The starting design is a 91-residue minibinder against the anaerobic ribonucleoside-triphosphate reductase activating protein from Bacteroidales.

Target sequence: MVRYHNFDVVFAEIPGETTLALNITGCPNRCPGCHSPHLQADEGRVLDEAELLGLLARYGRSVTCVAFMGGDAGPHKIARLAGTVRKTCPELRTAWYSGREELPEGFEAAAFDYVKLGGWVEALGPLTAPTTNQRLYRIEPDGTMEDITKLFRRKP

Starting design: GRRRLVVRAPIAPGVSVETVRRRGASDASLEEAIFSRPSKAPEYDVKVKVKIKPEYVEAIIEGEMNVSDRNAEAIKNAVELFLQENYLSPQ

Predicted structure:
């Protein structure tokens, strides 16, 4: 069961997108210096299909992308929710922010336009840092993953 | 490229300009809400100007925006929704 604590409309997390960011709870990662320790608890509102569709109805005109921020405890459940977004609102892009180093076996990557991989390592910094271990990928329809992390470092 | 986005959000009947100001509607509050994220996207180099009029709030977002026309429209809609939810409703 997928739960989320809150959501935000954000403008920087996926370059070039205005994004409904769903902050998923139940994070299994125990990263030292974690910015969001309250997301480690199995708490929050259930993010089922009805809840997701309600958010899309309210915010769909105000975003270009829906991002699942977390959910490493149930990656295939995240992919199913992303599939619901694509079926219901095919004009919206979908994204996953994962702390995993690689996609899980059998993962439905075609449900996403973007995936961020790499856990939080304080010494290496965030996606905007040149030292970061984290990578943002754009996923093509054929499943090819293009590393687009450099987009966090371009000037406007 | 350079863009100028103009958002005009109506103030609900019975809500005064004084109430809107007391709720914190300003250049700074809107700029912080939209453009001051920890992972600030480099595609935005903009200034925000908020004008509070008797019947509506006008937000002008101007500067460099390396975004599609569709994303620019989504930004306008997001700003309008943000203003309505935080400053302009009867509550």
């Amino acid at each position: 069961m997928v739960r989320y604590h809150n959501f935000d409309v954000v403008f920087a997390e996926i370059p070039g997108e205005t994004t409904l960011a769903l902050n998923i709870t139940g994070c299994p990662n125990r990263c030292p210096g974690c910015h969001s320790p309250h997301l480690q608890a199995d708490e929050g509102r259930v993010l089922d299909e009805a809840e997701l569709l309600g958010l899309l109805a309210r915010y769909g005109r105000s975003v270009t992308c829906v991002a699942f921020m977390g959910g490493d405890a149930g990656p295939h459940k995240i992919a199913r929710l992303a599939g619901t977004v694509r079926k219901t609102c095919p004009e919206l892009r979908t994204a996953w922010y994962s702390g995993r180093e690689e996609l899980p076996e059998g993962f439905e990557a075609a449900a996403f336009d973007y995936v961020k991989l790499g856990g939080w390592v304080e010494a290496l910094g965030p996606l905007t840092a040149p030292t970061t271990n984290q990578r943002l990928y754009r996923i093509e329809p054929d499943g090819t993953m293009e590393d687009i992390t450099k987009l966090f470092r371009r000037k406007p | 490229g350079r863009r100028r986005l103009v958002v005009r959000a109506p103030i609900a009947p019975g809500v005064s300009v004084e109430t809107v100001r007391r709720r914190g509607a300003s250049d700074a509050s809107l700029e912080e809400a939209i453009f001051s994220r920890p992972s600030k996207a480099p595609e935005y180099d903009v200034k925000v100007k908020v004008k509070i009029k008797p019947e509506y709030v006008e937000a002008i977002i101007e500067g460099e925006m390396n975004v599609s026309d569709r994303n620019a429209e989504a930004i306008k809609n997001a700003v309008e929704l943000f203003l309505q939810e935080n400053y302009l409703s009867p509550q």

The binder's third helix lies along the target, touching Gly16 to Thr18, Phe11 and the stretch from Arg58 to Thr64. Its second helix and the following loop meet target Val9 to Gly16 and reach Arg154. All structures and outcomes here are computed by a model, not measured.

Each round alters the working design, the highest-ranked so far, and is compared with it. Substituted residues belong to the binder, and the partners they touch belong to the target.

## Round 1

Ser26 and Ser89 sit in loops without lasting target contact. What does Ser26Thr/Ser89Thr do?

Prediction: Computed binding goes up, and both substitutions are kept. Neither threonine engages the target steadily, so the contacts do not explain the gain.

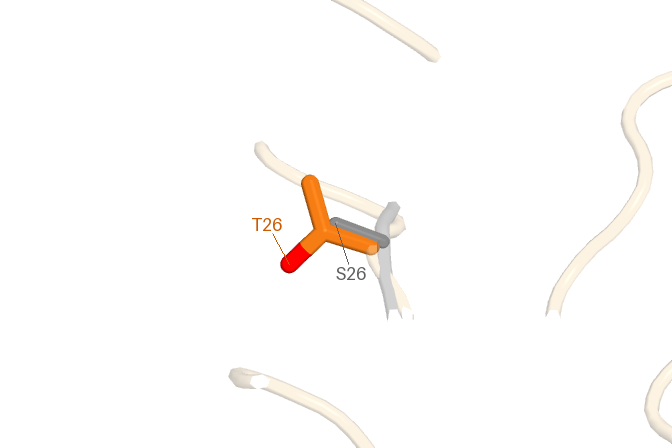
Ser26Thr, with no target residue near enough to draw; close-ups show old side chains gray, new ones orange and target residues blue. The close-ups each come from a single predicted structure, whose polar contacts are dashed; the text goes by what most predictions agree on, which may be fewer bonds.

## Round 2

Pro42 now rests on target Phe152. Asn71 hydrogen-bonds to Gly16 and Thr18, Asn77 bonds to the Arg61 backbone, and Glu85 forms a salt bridge with Arg58. How does Pro42Asp/Asn71Gly/Asn77Asp/Glu85Lys fare?

Prediction: It ranks far lower, with no reliable placement. Glycine cannot make side-chain hydrogen bonds and lysine may repel Arg58, but the effects cannot be separated.

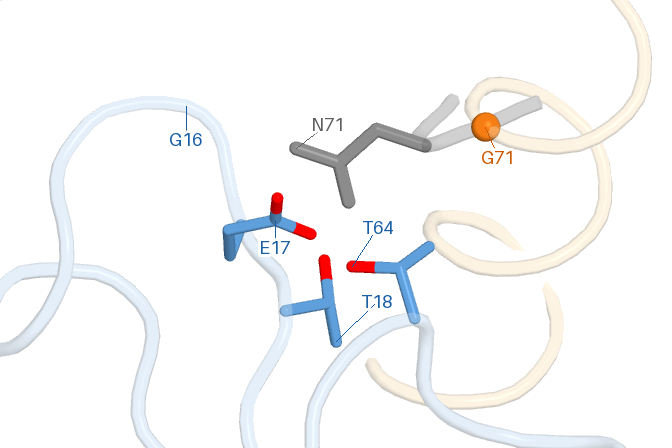
Asn71Gly with target Gly16, Glu17, Thr18 and Thr64.

## Round 3

Loop residue Tyr44 touches target Phe11, while Arg70, in the third helix, lies against Thr64 and Glu91 near the like-charged Arg93. What follows from Tyr44His/Arg70His?

Prediction: Computed binding drops sharply, and the binder's position becomes uncertain. The shorter histidines may fail to reach these partners.

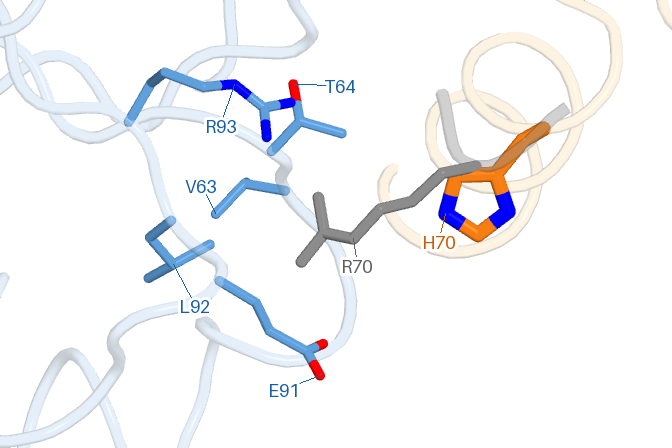
Arg70His with target Val63, Thr64, Glu91, Leu92 and Arg93.

## Round 4

Strand residue Asp45 touches target Pro156, Asn77 meets Arg61 and Ser62, Ala78 contacts Phe11, and Glu85 pairs with Arg58. What does Asp45Asn/Asn77Gly/Ala78Lys/Glu85Gln do?

Prediction: It is expected to reduce affinity greatly, and no dependable complex emerges. Lysine may crowd Phe11, while glycine could loosen the helix.

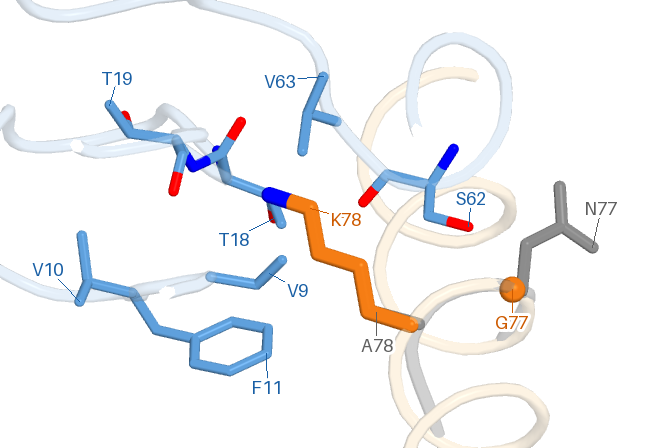
Ala78Lys and Asn77Gly with target Val9 to Phe11, Thr18, Thr19, Ser62 and Val63.

## Round 5

Asp45 still touches target Pro156, and Glu85 still pairs with Arg58. How does Asp45Phe/Glu85Gln rank?

Prediction: It ranks lower, and its placement is unclear. Neutral glutamine cannot form the salt bridge, though the bulky phenylalanine could also be responsible.

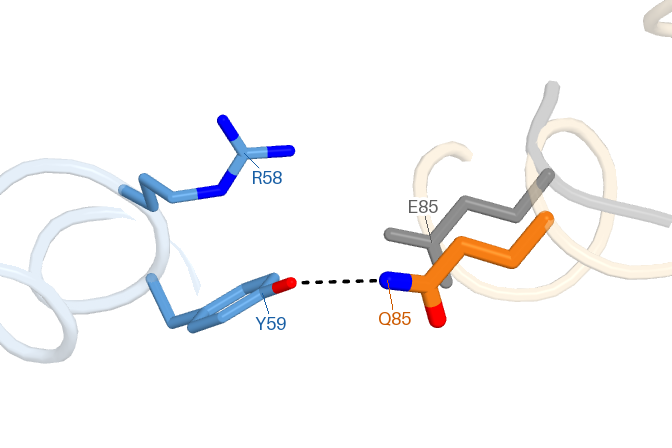
Glu85Gln with target Arg58 and Tyr59.

## Round 6

Pro42 leans on target Phe152, whereas Pro38 in the second helix, Lys53 in a strand and Lys76 in the third helix have no steady partners. What comes of Pro38Leu/Pro42Gly/Lys53Glu/Lys76Ala?

Prediction: Predicted binding is greatly improved, and all four carry forward. Leu38 settles against Phe11 as binder Ile34 leaves it, Gly42 grazes Pro156, and Glu53 and Ala76 stay unengaged. Binder Glu43 shifts from Pro15 and Gly16 to Ala12. Leucine plausibly covers the aromatic ring well and suits a helix better than proline, but its contribution is not isolated.

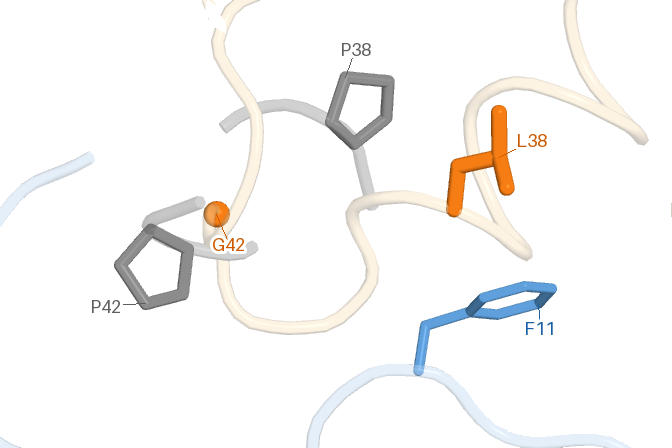
Pro42Gly and Pro38Leu with target Phe11.

## Round 7

Tyr44 now brushes target Phe11 and Pro156. Glu85 pairs with Arg58 and also touches and hydrogen-bonds to Tyr59. What does Tyr44Arg/Glu85Lys do?

Prediction: Computed binding falls steeply, leaving no trustworthy arrangement. Both substitutions add positive charge, probably unwelcome on a surface bearing Arg58, Arg154 and Lys155.

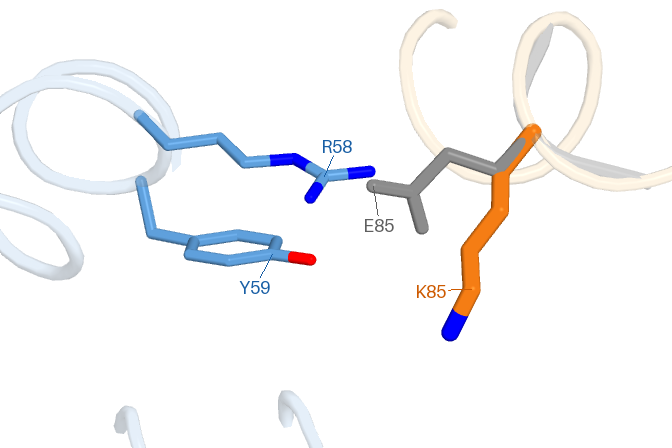
Glu85Lys with target Arg58 and Tyr59.

## Round 8

Leu38 covers target Phe11, and Glu85 holds Arg58 and Tyr59. How does Leu38Asn/Glu85Leu fare?

Prediction: It ranks far lower and cannot be placed reliably. The likely problem is mismatched chemistry: a polar group for the aromatic ring and a hydrocarbon for the arginine.

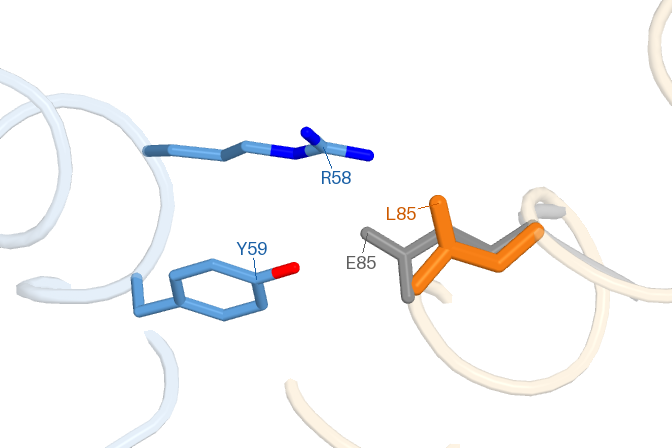
Glu85Leu with target Arg58 and Tyr59.

## Round 9

Leu38 lies on target Phe11, and Ala74, in the third helix, nestles against Ser62 and Val63. What is the effect of Leu38Met/Ala74Ser?

Prediction: The pair is predicted to impair binding severely. Met38 still touches Phe11, and Ser74 bonds to the Val63 backbone. Among other shifts, binder Arg70 loses contact with Thr64 and Asn77 fits less closely against Arg61. The hydroxyl may disturb the helix's seating, although methionine could share the blame.

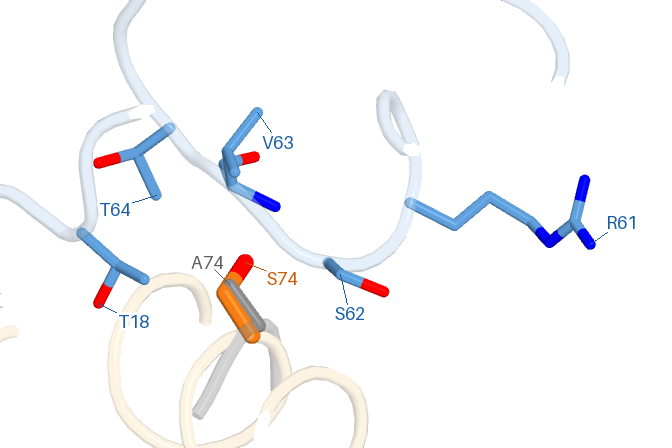
Ala74Ser with target Thr18 and Arg61 to Thr64.

## Round 10

Leu38 contacts target Phe11, while Asp45 only skims Pro156. What does Leu38Gln/Asp45Glu do?

Prediction: Predicted binding is much reduced, with no clear docking position. Since Asp45Glu preserves charge, polar glutamine beside Phe11 seems the likelier cause.

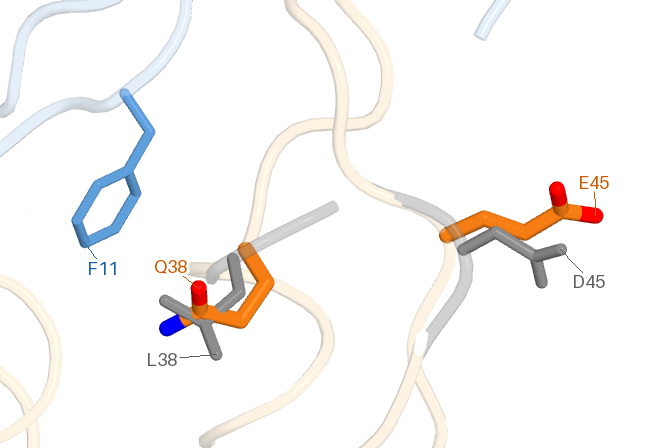
Leu38Gln and Asp45Glu with target Phe11.

## Round 11

Loop residue Ala41 lightly touches target Ala12, and Ala76 has no lasting partner. How does Ala41Ser/Ala76Glu rank?

Prediction: Predicted binding is essentially unchanged, and the working design stays. Ser41 brushes Ala12 and Lys155, while Glu76 remains unengaged. Such marginal positions apparently tolerate polar side chains.

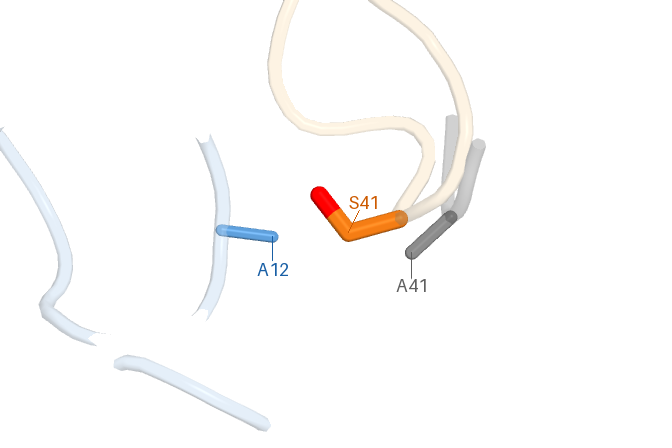
Ala41Ser with target Ala12.

## Round 12

Arg37, in the second helix, forms a salt bridge with target Asp8 and bonds to the Val9 backbone. Leu81, in the third, rests on Tyr59. What follows from Arg37Lys/Leu81Phe?

Prediction: It ranks far lower. Lys37 keeps both interactions and adds Phe11, and Phe81 still meets Tyr59. However, binder Glu85 loses its Tyr59 hydrogen bond and Asn71 its Glu17 contact. The larger ring may displace the helix, but the contacts only partly explain so large a drop.

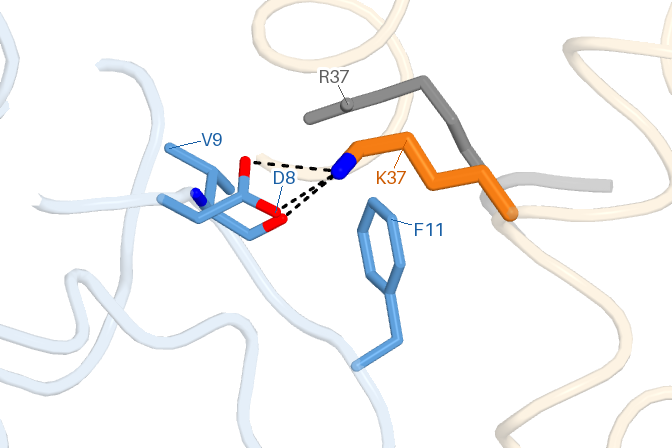
Arg37Lys with target Asp8, Val9 and Phe11.

## Round 13

Glu43 touches target Ala12, Glu73 grazes Arg61, Ala74 meets Ser62 and Val63, and Ile75 contacts Phe11. What does Glu43Val/Glu73Asp/Ala74Gln/Ile75Thr do?

Prediction: Computed binding goes down sharply, and the model finds no convincing fit. Glutamine may be too large for alanine's space, and threonine offers Phe11 less nonpolar surface.

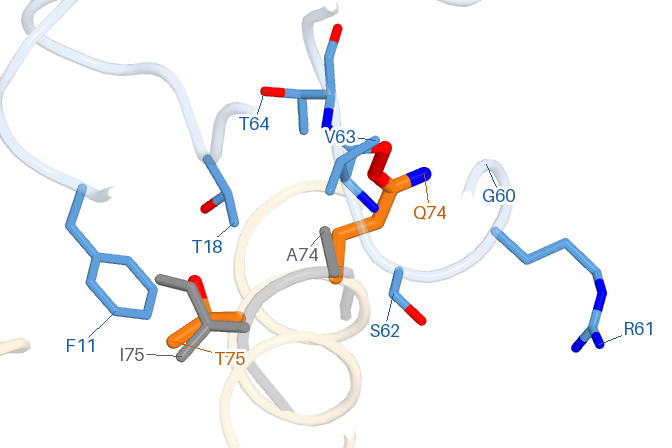
Ala74Gln and Ile75Thr with target Phe11, Thr18 and Gly60 to Thr64.

## Round 14

Along the third helix, Ala74 meets target Ser62 and Val63, Ile75 meets Phe11, Asn77 meets Arg61 and Ser62, and Leu81 meets Tyr59. How does Ala74Glu/Ile75Asn/Asn77Ser/Leu81Glu fare?

Prediction: A large loss of affinity is expected. The binder sits differently, with none of the four new residues in steady contact. Making this largely nonpolar face polar and charged probably removes its fit.

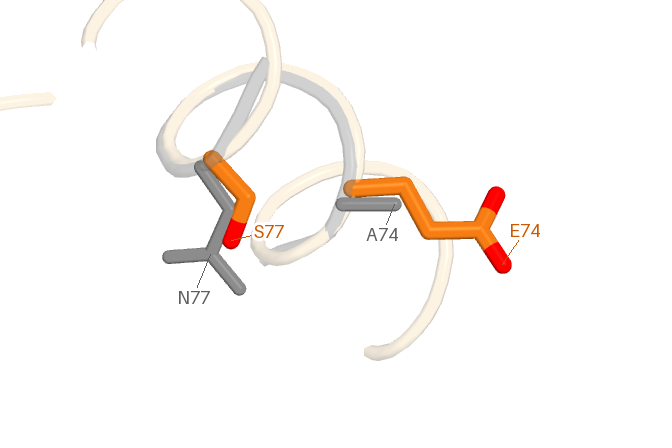
Ala74Glu and Asn77Ser, with no target residue near enough to draw.

## Round 15

Arg37 holds target Asp8 and Val9, and Leu38 covers Phe11. Arg70 now bonds to the Gly60 and Val63 backbones, and Asn71 to Gly16 and Thr18. What comes of Arg37Tyr/Leu38Ile/Arg70Glu/Asn71Phe?

Prediction: The variant ranks far lower, its placement unresolved. Tyrosine cannot keep the salt bridge, and neither glutamate nor phenylalanine has a side-chain hydrogen-bond donor, so several anchors probably fail together.

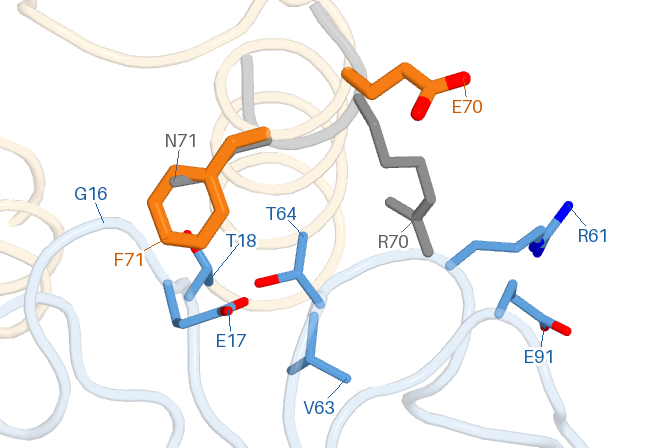
Asn71Phe and Arg70Glu with target Gly16 to Thr18, Arg61, Val63, Thr64 and Glu91.

## Round 16

Asn71 bonds to target Gly16 and Thr18 and touches Glu17 and Thr64. Asn77 lies against Arg61 and Ser62, bonding to the Arg61 backbone. What does Asn71His/Asn77Gln do?

Prediction: It ranks about level and is not adopted. His71 keeps the Thr18 bonds but not the one to Gly16, whose backbone binder Glu43 picks up. Gln77 keeps its neighbors without the hydrogen bond. These polar replacements seem to preserve enough of the fit.

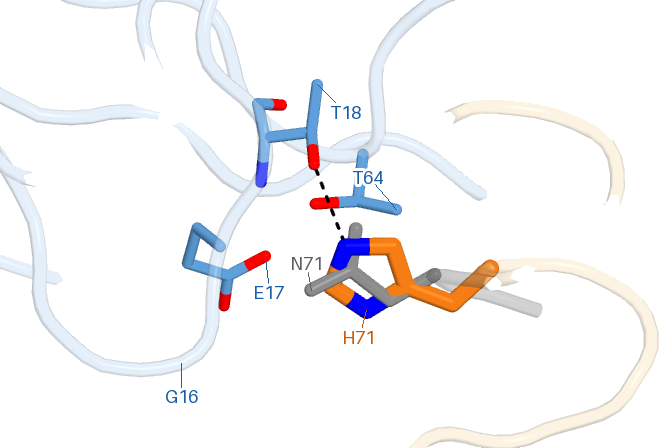
Asn71His with target Gly16, Glu17, Thr18 and Thr64.

## Round 17

Gly42 grazes target Pro156, and Leu81 rests on Tyr59. What is the effect of Gly42Pro/Leu81Ile?

Prediction: Predicted binding is improved, and this becomes the working design. Pro42 brushes Phe152 and Arg154 to Pro156, Ile81 stays on Tyr59, and binder Arg37 and Ala41 gain contact with Phe11. Proline may steady the loop, or isoleucine may fit better. The result also suggests glycine was not essential to the round 6 gain.

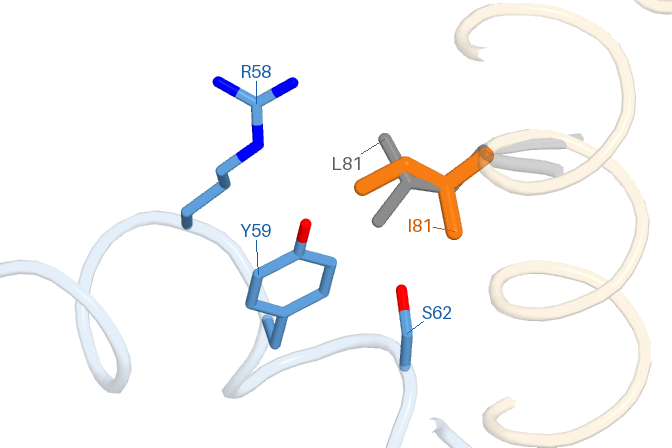
Leu81Ile with target Arg58, Tyr59 and Ser62.

## Round 18

Arg70 bonds to the backbones of target Gly60 and Val63, and Ala74 sits against Ser62 and Val63. How does Arg70Thr/Ala74Ser rank?

Prediction: It ranks far lower. Thr70 has no steady partner, and Ser74 bonds to Thr18, while binder Asn71 loses its bond to that side chain. New loop contacts with Arg154 and Pro15 do not compensate. Threonine is probably too short, and serine may compete with Asn71.

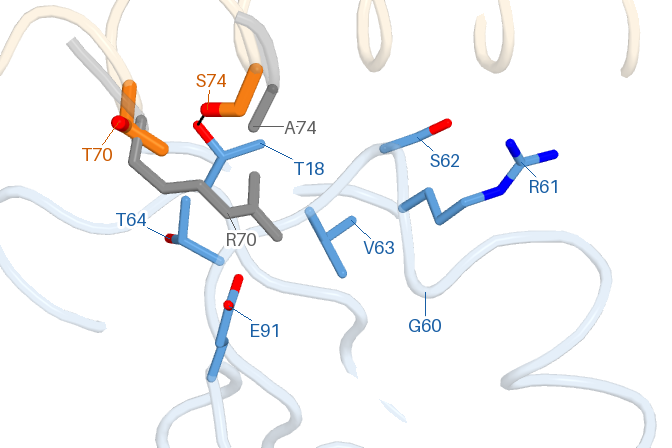
Ala74Ser and Arg70Thr with target Thr18, Gly60 to Thr64 and Glu91.

## What the predictions favor

The best design comes from round 17 and ranks far above the start, with a confidently modelled interface. It carries Ser26Thr/Pro38Leu/Lys53Glu/Lys76Ala/Leu81Ile/Ser89Thr.

Final design: GRRRLVVRAPIAPGVSVETVRRRGATDASLEEAIFSRLSKAPEYDVKVKVKIEPEYVEAIIEGEMNVSDRNAEAIANAVEIFLQENYLTPQ

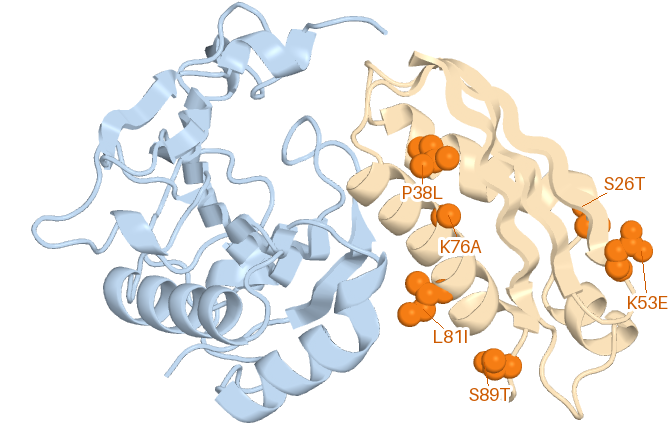
The final complex, with the target pale blue, the binder pale orange and side chains that differ from the start as orange spheres.

The predictions favor nonpolar cover for target Phe11, supplied by binder Leu38, Ile75 and Ala78, with Ala41 alongside. They also favor a small alanine at binder position 74, against Ser62 and Val63, and an aliphatic residue at 81, against Tyr59.

Polar anchors surround these contacts. Binder Arg37 pairs with target Asp8, Glu43 with Arg154, and Glu85 with Arg58, while the long Arg70 reaches the Gly60 and Val63 backbones. Binder position 71 suits a hydrogen-bonding partner for Thr18, asparagine or histidine, and position 77 an amide beside Arg61 and Ser62.

Because substitutions always come in groups, the warnings are inferences. The predictions argue against polar residues at binder positions 38 and 75, anything larger or more polar than alanine at 74, a bulky or charged residue at 78 or 81, replacing either arginine, and losing the negative charge at 85.